Client: Which surface of my target, an HTH arsR-type domain-containing protein, does this 66-residue minibinder cover?

The target is: MLNMAHGTPSATSTSDSSDSEDEASAFRALADPTRRQILEDLRGGELAAGEIASRFSISAPSISRHLGVLKGAGLVTERRDANRILYSLAEERLAMCVGRFLSAVCPEQIVLRHTKWRPAPEGDAS

The starting binder is: SREYLREYFREVRRHPALYARRFVRLAAGEDGDEAAFRRAFRSPDGSAFAGFMRMISDLWRILLDR

The predicted pose of the binder on its target:
């Protein structure tokens, strides 16, 4: 008795479109130099939005929007601390997003081939 | 591992104009306006190319300059 659709449900073209949309979202999040500066400063530890605004001379209205974009892209995480929210860099997620972004920019170059399959003749990748 | 990131950054730096154009197209998306994105993604000189190269340098520094 087979109730689970184990046969071929996961291979149906359901995941391809979401990768393209995620890449575009990550590009937009990383394209703004202010947001990249925020990420760089978060390497030093978590910060509240007010701390970010005061450290970077960024207007308070702009900080909330930038953090919202970064959170939506998964590049920062938030933690509640009493009556405020502390933001942290999602470093591993950032590395993954940048890798996917760079591979999309170089889709037909030699670097992209290393991620597509394993038949490369070197003992390296494949 | 982050070694593959170094390879990507190296390849981008070998052909920067090509990859800057591909970045603008990809970031604007299929329904996007490349010109509008290029204006939002600007450099001090208004060039999307310079903006792309600065982004690449910033990302390298954030992830690989330890």
């Amino acid at each position: 008795m087979l109730n689970m659709a184990h046969g071929t449900p996961s291979a149906t073209s359901t995941s391809d479109s979401s990768d393209s949309e995620d890449e575009a979202s990550a590009f937009r999040a990383l394209a703004d130099p202010t947001r990249r500066q925020i990420l760089e400063d978060l390497r030093g530890g978590e910060l509240a939005a007010g701390e970010i605004a005061s450290r970077f001379s960024i207007s308070a209205p702009s900080i909330s929007r930038h953090l919202g974009v970064l959170k939506g892209a998964g590049l920062v995480t938030e933690r509640r601390d009493a009556n405020r929210i502390l933001y942290s860099l999602a470093e591993e997620r950032l590395a993954m997003c940048v890798g996917r972004f760079l591979s999309a920019v170089c889709p037909e170059q030699i670097v992209l081939r290393h991620t597509k399959w394993r038949p490369a003749p070197e003992g390296d990748a494949s | 591992s982050r070694e593959y990131l170094r390879e990507y950054f190296r390849e981008v730096r070998r052909h920067p104009a090509l990859y800057a154009r591909r970045f603008v197209r990809l970031a604007a998306g299929e329904d996007g306006d490349e010109a509008a994105f290029r204006r939002a993604f600007r450099s001090p000189d208004g060039s999307a190319f310079a903006g792309f190269m600065r982004m690449i340098s910033d990302l390298w520094r954030i992830l690989l300059d330890r």

Consultant: It covers a mostly helical, hydrophobic patch including target Phe27, Leu30, Val98, Phe101 and Leu102, bordered by charged Arg36, Glu40, Arg43 and Glu91. All structures and binding effects here are predicted, not measured.

Client: What does glutamate in place of binder Pro44 do?

Consultant: It ranks about the same. The loop proline has no steady partner, while glutamate touches target Pro33, apparently to little effect. The starting sequence remains the working design.

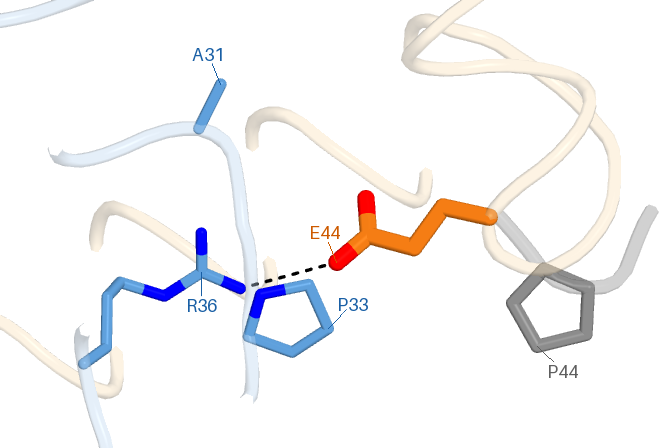
Glutamate in place of Pro44 near target Pro33 and Arg36, with the old side chain gray, the new one orange and target residues blue. In every panel, a dashed line is a polar contact in that particular model; the text goes by what most predictions agree on, which may be fewer bonds.

Client: And proline in place of Glu7, with arginine in place of Leu26?

Consultant: Predicted affinity is essentially unchanged, so neither is kept. Proline sits closer against target His114. Arginine exchanges leucine's contact with target Phe27 for one with Phe101 and a salt bridge to Glu23, perhaps an even trade.

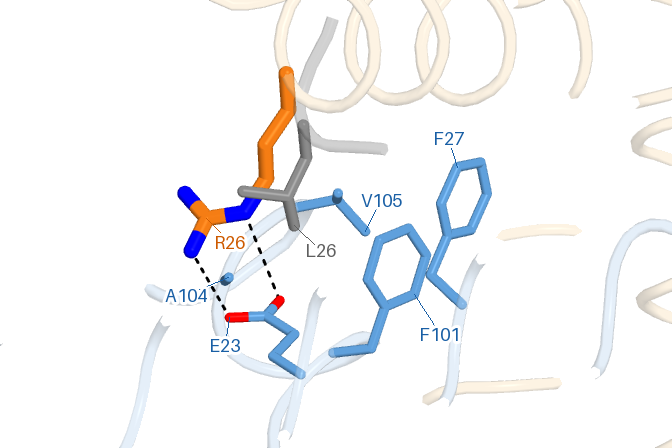
Arginine in place of Leu26, near target Glu23, Phe27 and Phe101.

Client: What about arginine in place of Tyr8?

Consultant: This variant ranks level with the working design and is set aside. Arginine keeps tyrosine's contacts with target Leu102, Ser103, Cys106 and Val111, adding a hydrogen bond to the Cys106 backbone. Its long hydrocarbon stem may substitute for the ring.

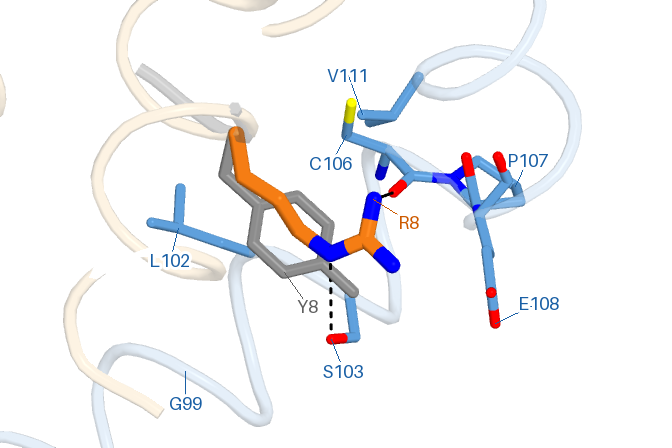
Arginine in place of Tyr8, beside target Leu102, Ser103 and Cys106.

Client: Proline in place of Glu7, now with arginine in place of Leu18?

Consultant: The predicted effect is neutral, and neither carries forward. Proline meets target Thr115, whereas glutamate grazes His114. Binder position 18 finds no lasting partner with either side chain.

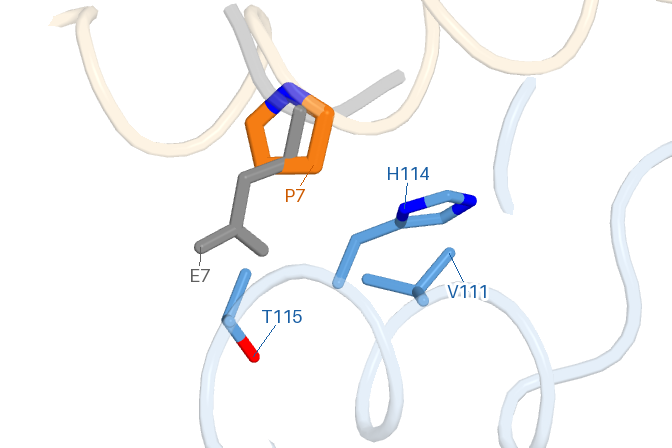
Proline in place of Glu7, near target His114 and Thr115.

Client: How does valine in place of Ala27 fare?

Consultant: It is predicted to bind about as well, so alanine stays. The backbone hydrogen bond to target Arg28 persists, while the side chain simply switches its contact from target Phe27 to Arg28.

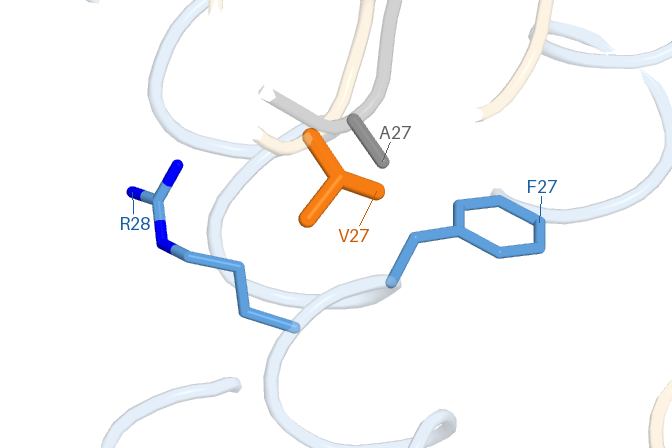
Valine in place of Ala27, beside target Phe27 and Arg28.

Client: Aspartate in place of Glu11, plus glutamate in place of Val12?

Consultant: That ranks far worse. Originally, Glu11 rests against target Cys106, and Val12 brushes target Leu102 and Cys106. The variant has no reliably predicted placement. Added charge beside a hydrophobic patch may be costly, but the mutations cannot be judged separately.

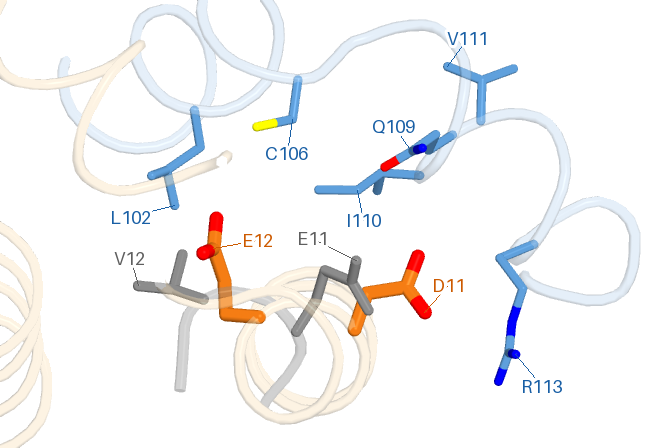
Aspartate in place of Glu11 and glutamate in place of Val12, near target Leu102 and Cys106.

Client: What happens with lysine in place of Tyr8?

Consultant: Predicted affinity hardly moves, and tyrosine stays. Lysine retains target Leu102 and Cys106 and hydrogen-bonds to the latter's backbone, but loses Ser103 and Val111. A new hydrogen bond from binder Tyr4 to target Ser103 may compensate.

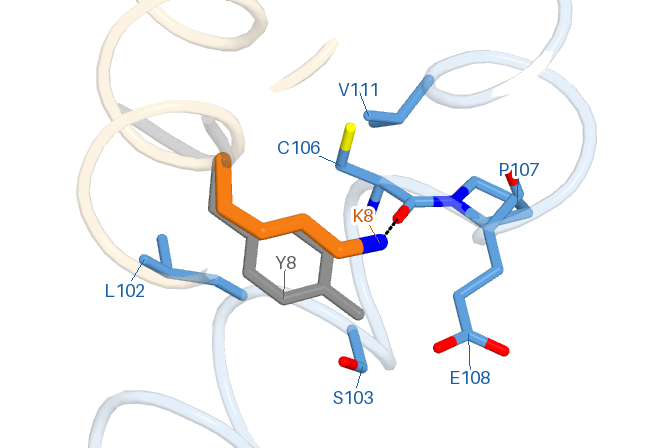
Lysine in place of Tyr8, near target Leu102, Ser103 and Cys106.

Client: And methionine in place of Phe41?

Consultant: It ranks about equal and is not adopted. Both hydrophobic side chains lie against target Ala31, suggesting that this contact does not require a ring.

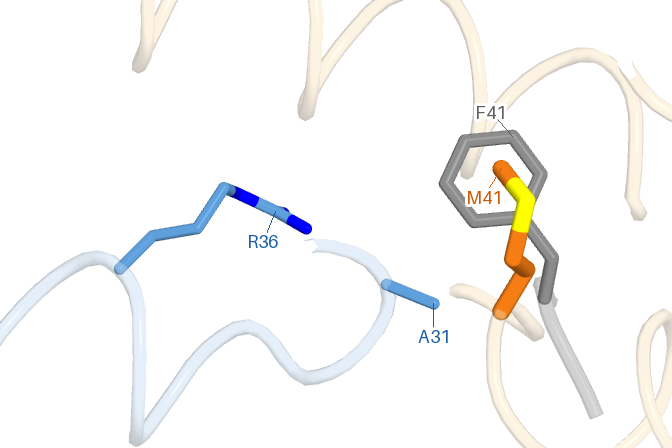
Methionine in place of Phe41, near target Ala31 and Arg36.

Client: Glutamine in place of Tyr4, with alanine in place of Ile62?

Consultant: The pair is predicted to bind far worse, with no dependable arrangement of the complex. Tyr4 only skims target Ala95 and Gly99, whereas Ile62 nestles against target Arg36, Glu40 and Arg43. Losing isoleucine's bulk is a plausible cause, though the glutamine could contribute.

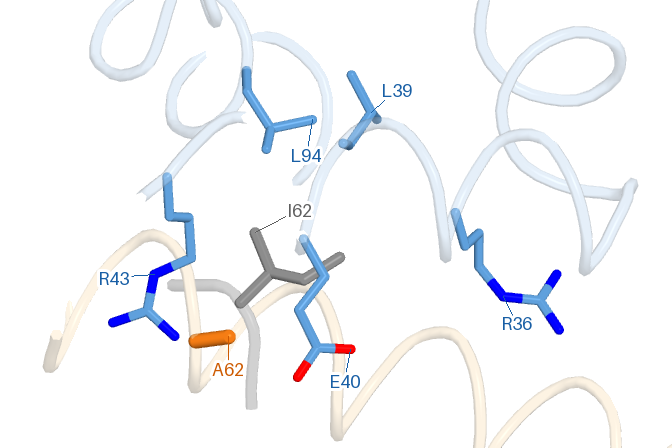
Alanine in place of Ile62, overlaid on the earlier pose near target Arg36, Glu40 and Arg43.

Client: What about tryptophan in place of Leu63?

Consultant: It is predicted to destabilize the complex greatly. Leucine fits against target Leu94, Ala95 and Val98, while tryptophan keeps only Ala95. Binder Arg2 also loses its salt bridges to target Glu91 and Glu92. The ring is probably too large for this site, and new contacts elsewhere do not make up for it.

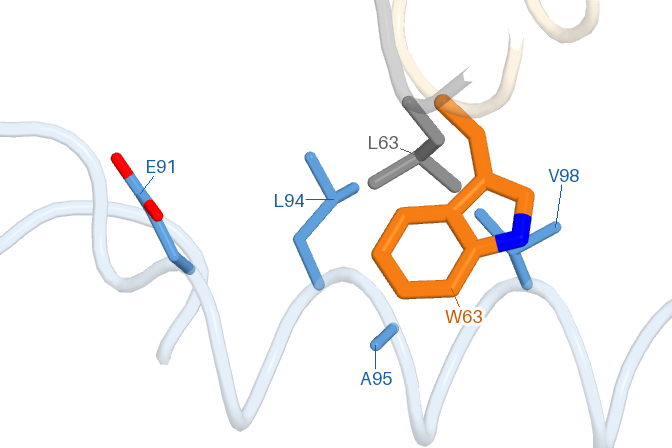
Tryptophan in place of Leu63, near target Leu94, Ala95 and Val98.

Client: Suppose arginine in place of Tyr8 comes together with glutamate in place of Pro44?

Consultant: That ranks better and becomes the working design, although each mutation alone is neutral. Arginine keeps only target Leu102 and Ser103, and glutamate, like proline, has no steady partner. The binder shifts, bringing its Tyr4, Phe9 and Tyr19 to target Ser103, Val98 and Phe101, respectively. The gain may come from that repositioning, since the mutated residues' own contacts do not explain it.

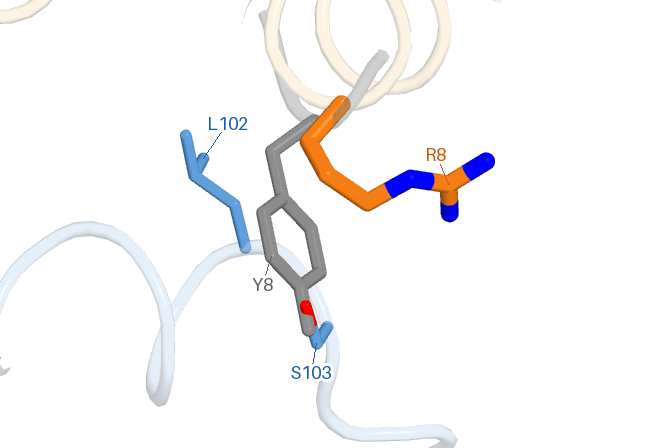
Arginine in place of Tyr8, beside target Leu102 and Ser103.

Client: On that design, what does methionine in place of Ile56 do?

Consultant: The predicted effect is negligible, so isoleucine stays. Isoleucine grazes target Leu102, and methionine only brushes that residue and target Phe27. As the pose shifts, binder Arg22 reaches target Val105, while binder Leu59 leaves target Val98.

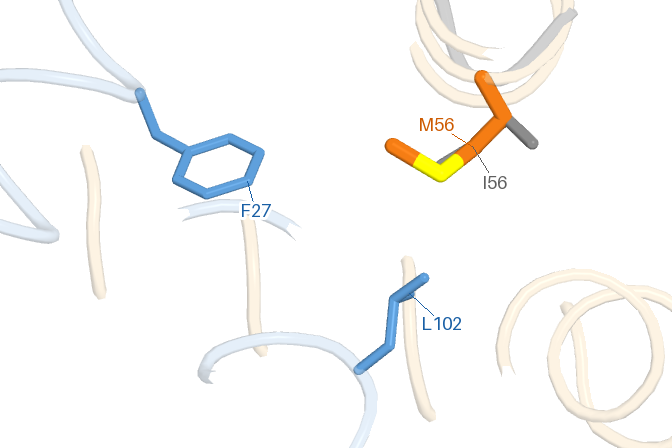
Methionine in place of Ile56, near target Phe27 and Leu102.

Client: Arginine in place of Leu26, with valine in place of Leu59?

Consultant: Predicted affinity is lower. In the working design, Leu26 lies across target Glu23, Ala24, Phe27 and Phe101. Arginine trades that spread for a salt bridge to Glu23 and contact with Ala104. Valine still reaches target Leu30 and Val98, but the pose shifts, and binder Tyr19 and Arg22 leave target Phe101. Arginine here is tolerated in the earlier pairing with proline, so it cannot take the blame alone.

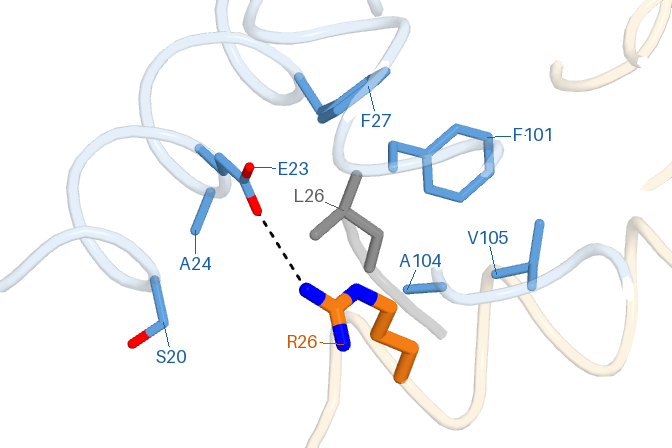
Arginine in place of Leu26, near target Glu23, Phe101 and Ala104.

Client: And methionine in place of Leu18, with arginine in place of Ala27?

Consultant: The predicted effect is strongly negative. Methionine loses the contact leucine now makes with target Cys106. Arginine gives up the backbone hydrogen bond to target Arg28, instead touching Ala24 and forming a salt bridge with Glu23. The binder moves, and its Tyr19 leaves target Phe101 and Leu102, a loss that may outweigh the new charge pair.

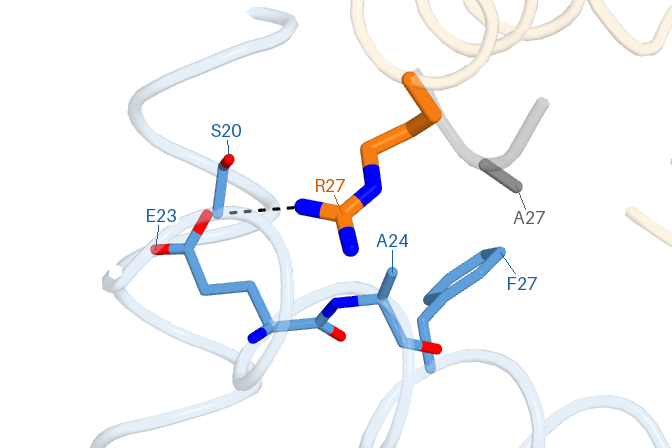
Arginine in place of Ala27, near target Glu23, Ala24 and Phe27.

Client: How does valine in place of Ala27 fare on the current working design?

Consultant: It is predicted to bind better and carries forward. Alanine here offers only the backbone hydrogen bond to target Arg28. Valine keeps it and fits against both Phe27 and Arg28. Binder Arg22 also gains a hydrogen bond to the backbone of target Ala104, and binder Glu34 meets target Trp117. The same mutation is neutral on the starting design, so its benefit probably depends on the shifted pose.

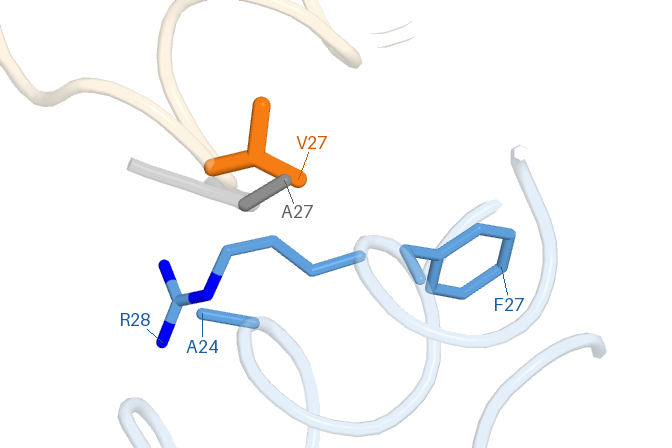
Valine in place of Ala27, beside target Ala24, Phe27 and Arg28.

Client: What about glutamine in place of Val27, with leucine in place of Glu34?

Consultant: This variant ranks far worse. Glutamine keeps target Phe27 but loses Arg28, including the hydrogen bond, and leucine lacks glutamate's contact with target Trp117. The pose changes, again drawing binder Tyr19 off target Phe101 and Leu102. Either mutation, or both, could be responsible.

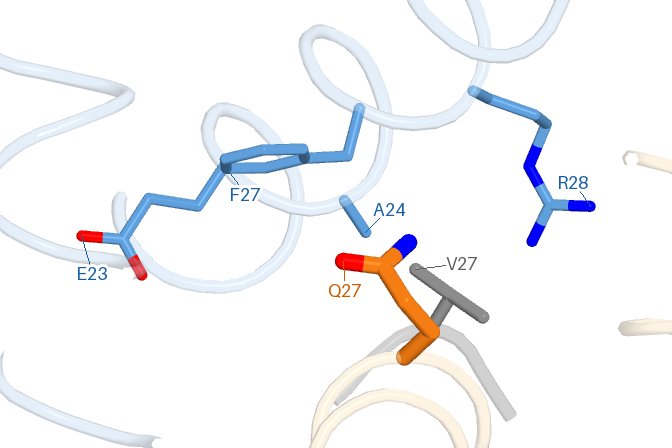
Glutamine in place of Val27, near target Phe27 and Arg28.

Client: Which design is best overall?

Consultant: The one with arginine in place of Tyr8, valine in place of Ala27 and glutamate in place of Pro44. It ranks far better than the start, and its interface is confidently predicted.

Its sequence is: SREYLRERFREVRRHPALYARRFVRLVAGEDGDEAAFRRAFRSEDGSAFAGFMRMISDLWRILLDR

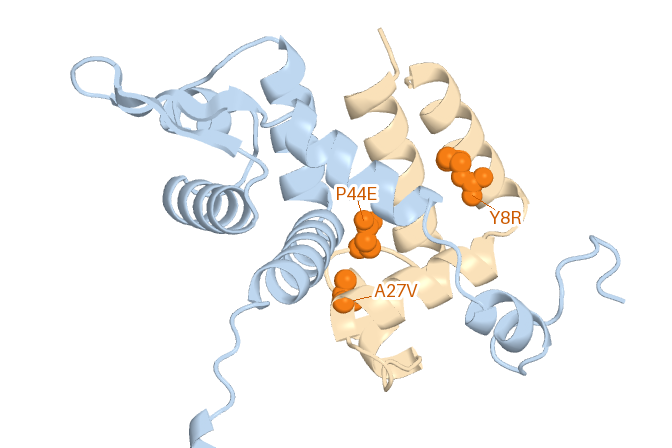
The whole final complex, with the target pale blue, the binder pale orange and side chains that differ from the start as orange spheres.

Client: So what does this target want from a binder?

Consultant: The predictions favor hydrophobic coverage of the central patch. Binder Phe9, Tyr19, Phe23 and Leu26 together cover target Phe27, Val98, Phe101 and Leu102, while binder Met55, Leu59 and Leu63 extend that coverage to target Leu30 and Leu94. At the charged rim, binder Asp58 and Glu44 pair with target Arg36 in the final model, binder Arg61 pairs with target Glu40, and binder Ile62 leans on target Glu40 and Arg43.

They also favor arginine at binder position 8 together with glutamate at 44, and on that background a small branched side chain at 27 that preserves the backbone hydrogen bond. They argue against a bulky ring at 63. Less certainly, because those mutations come in pairs, they discourage charge at 12, smaller side chains at 59 or 62, and long polar ones at 27. A salt bridge to target Glu23 looks like poor compensation when binder Tyr19 loses its place on the hydrophobic patch.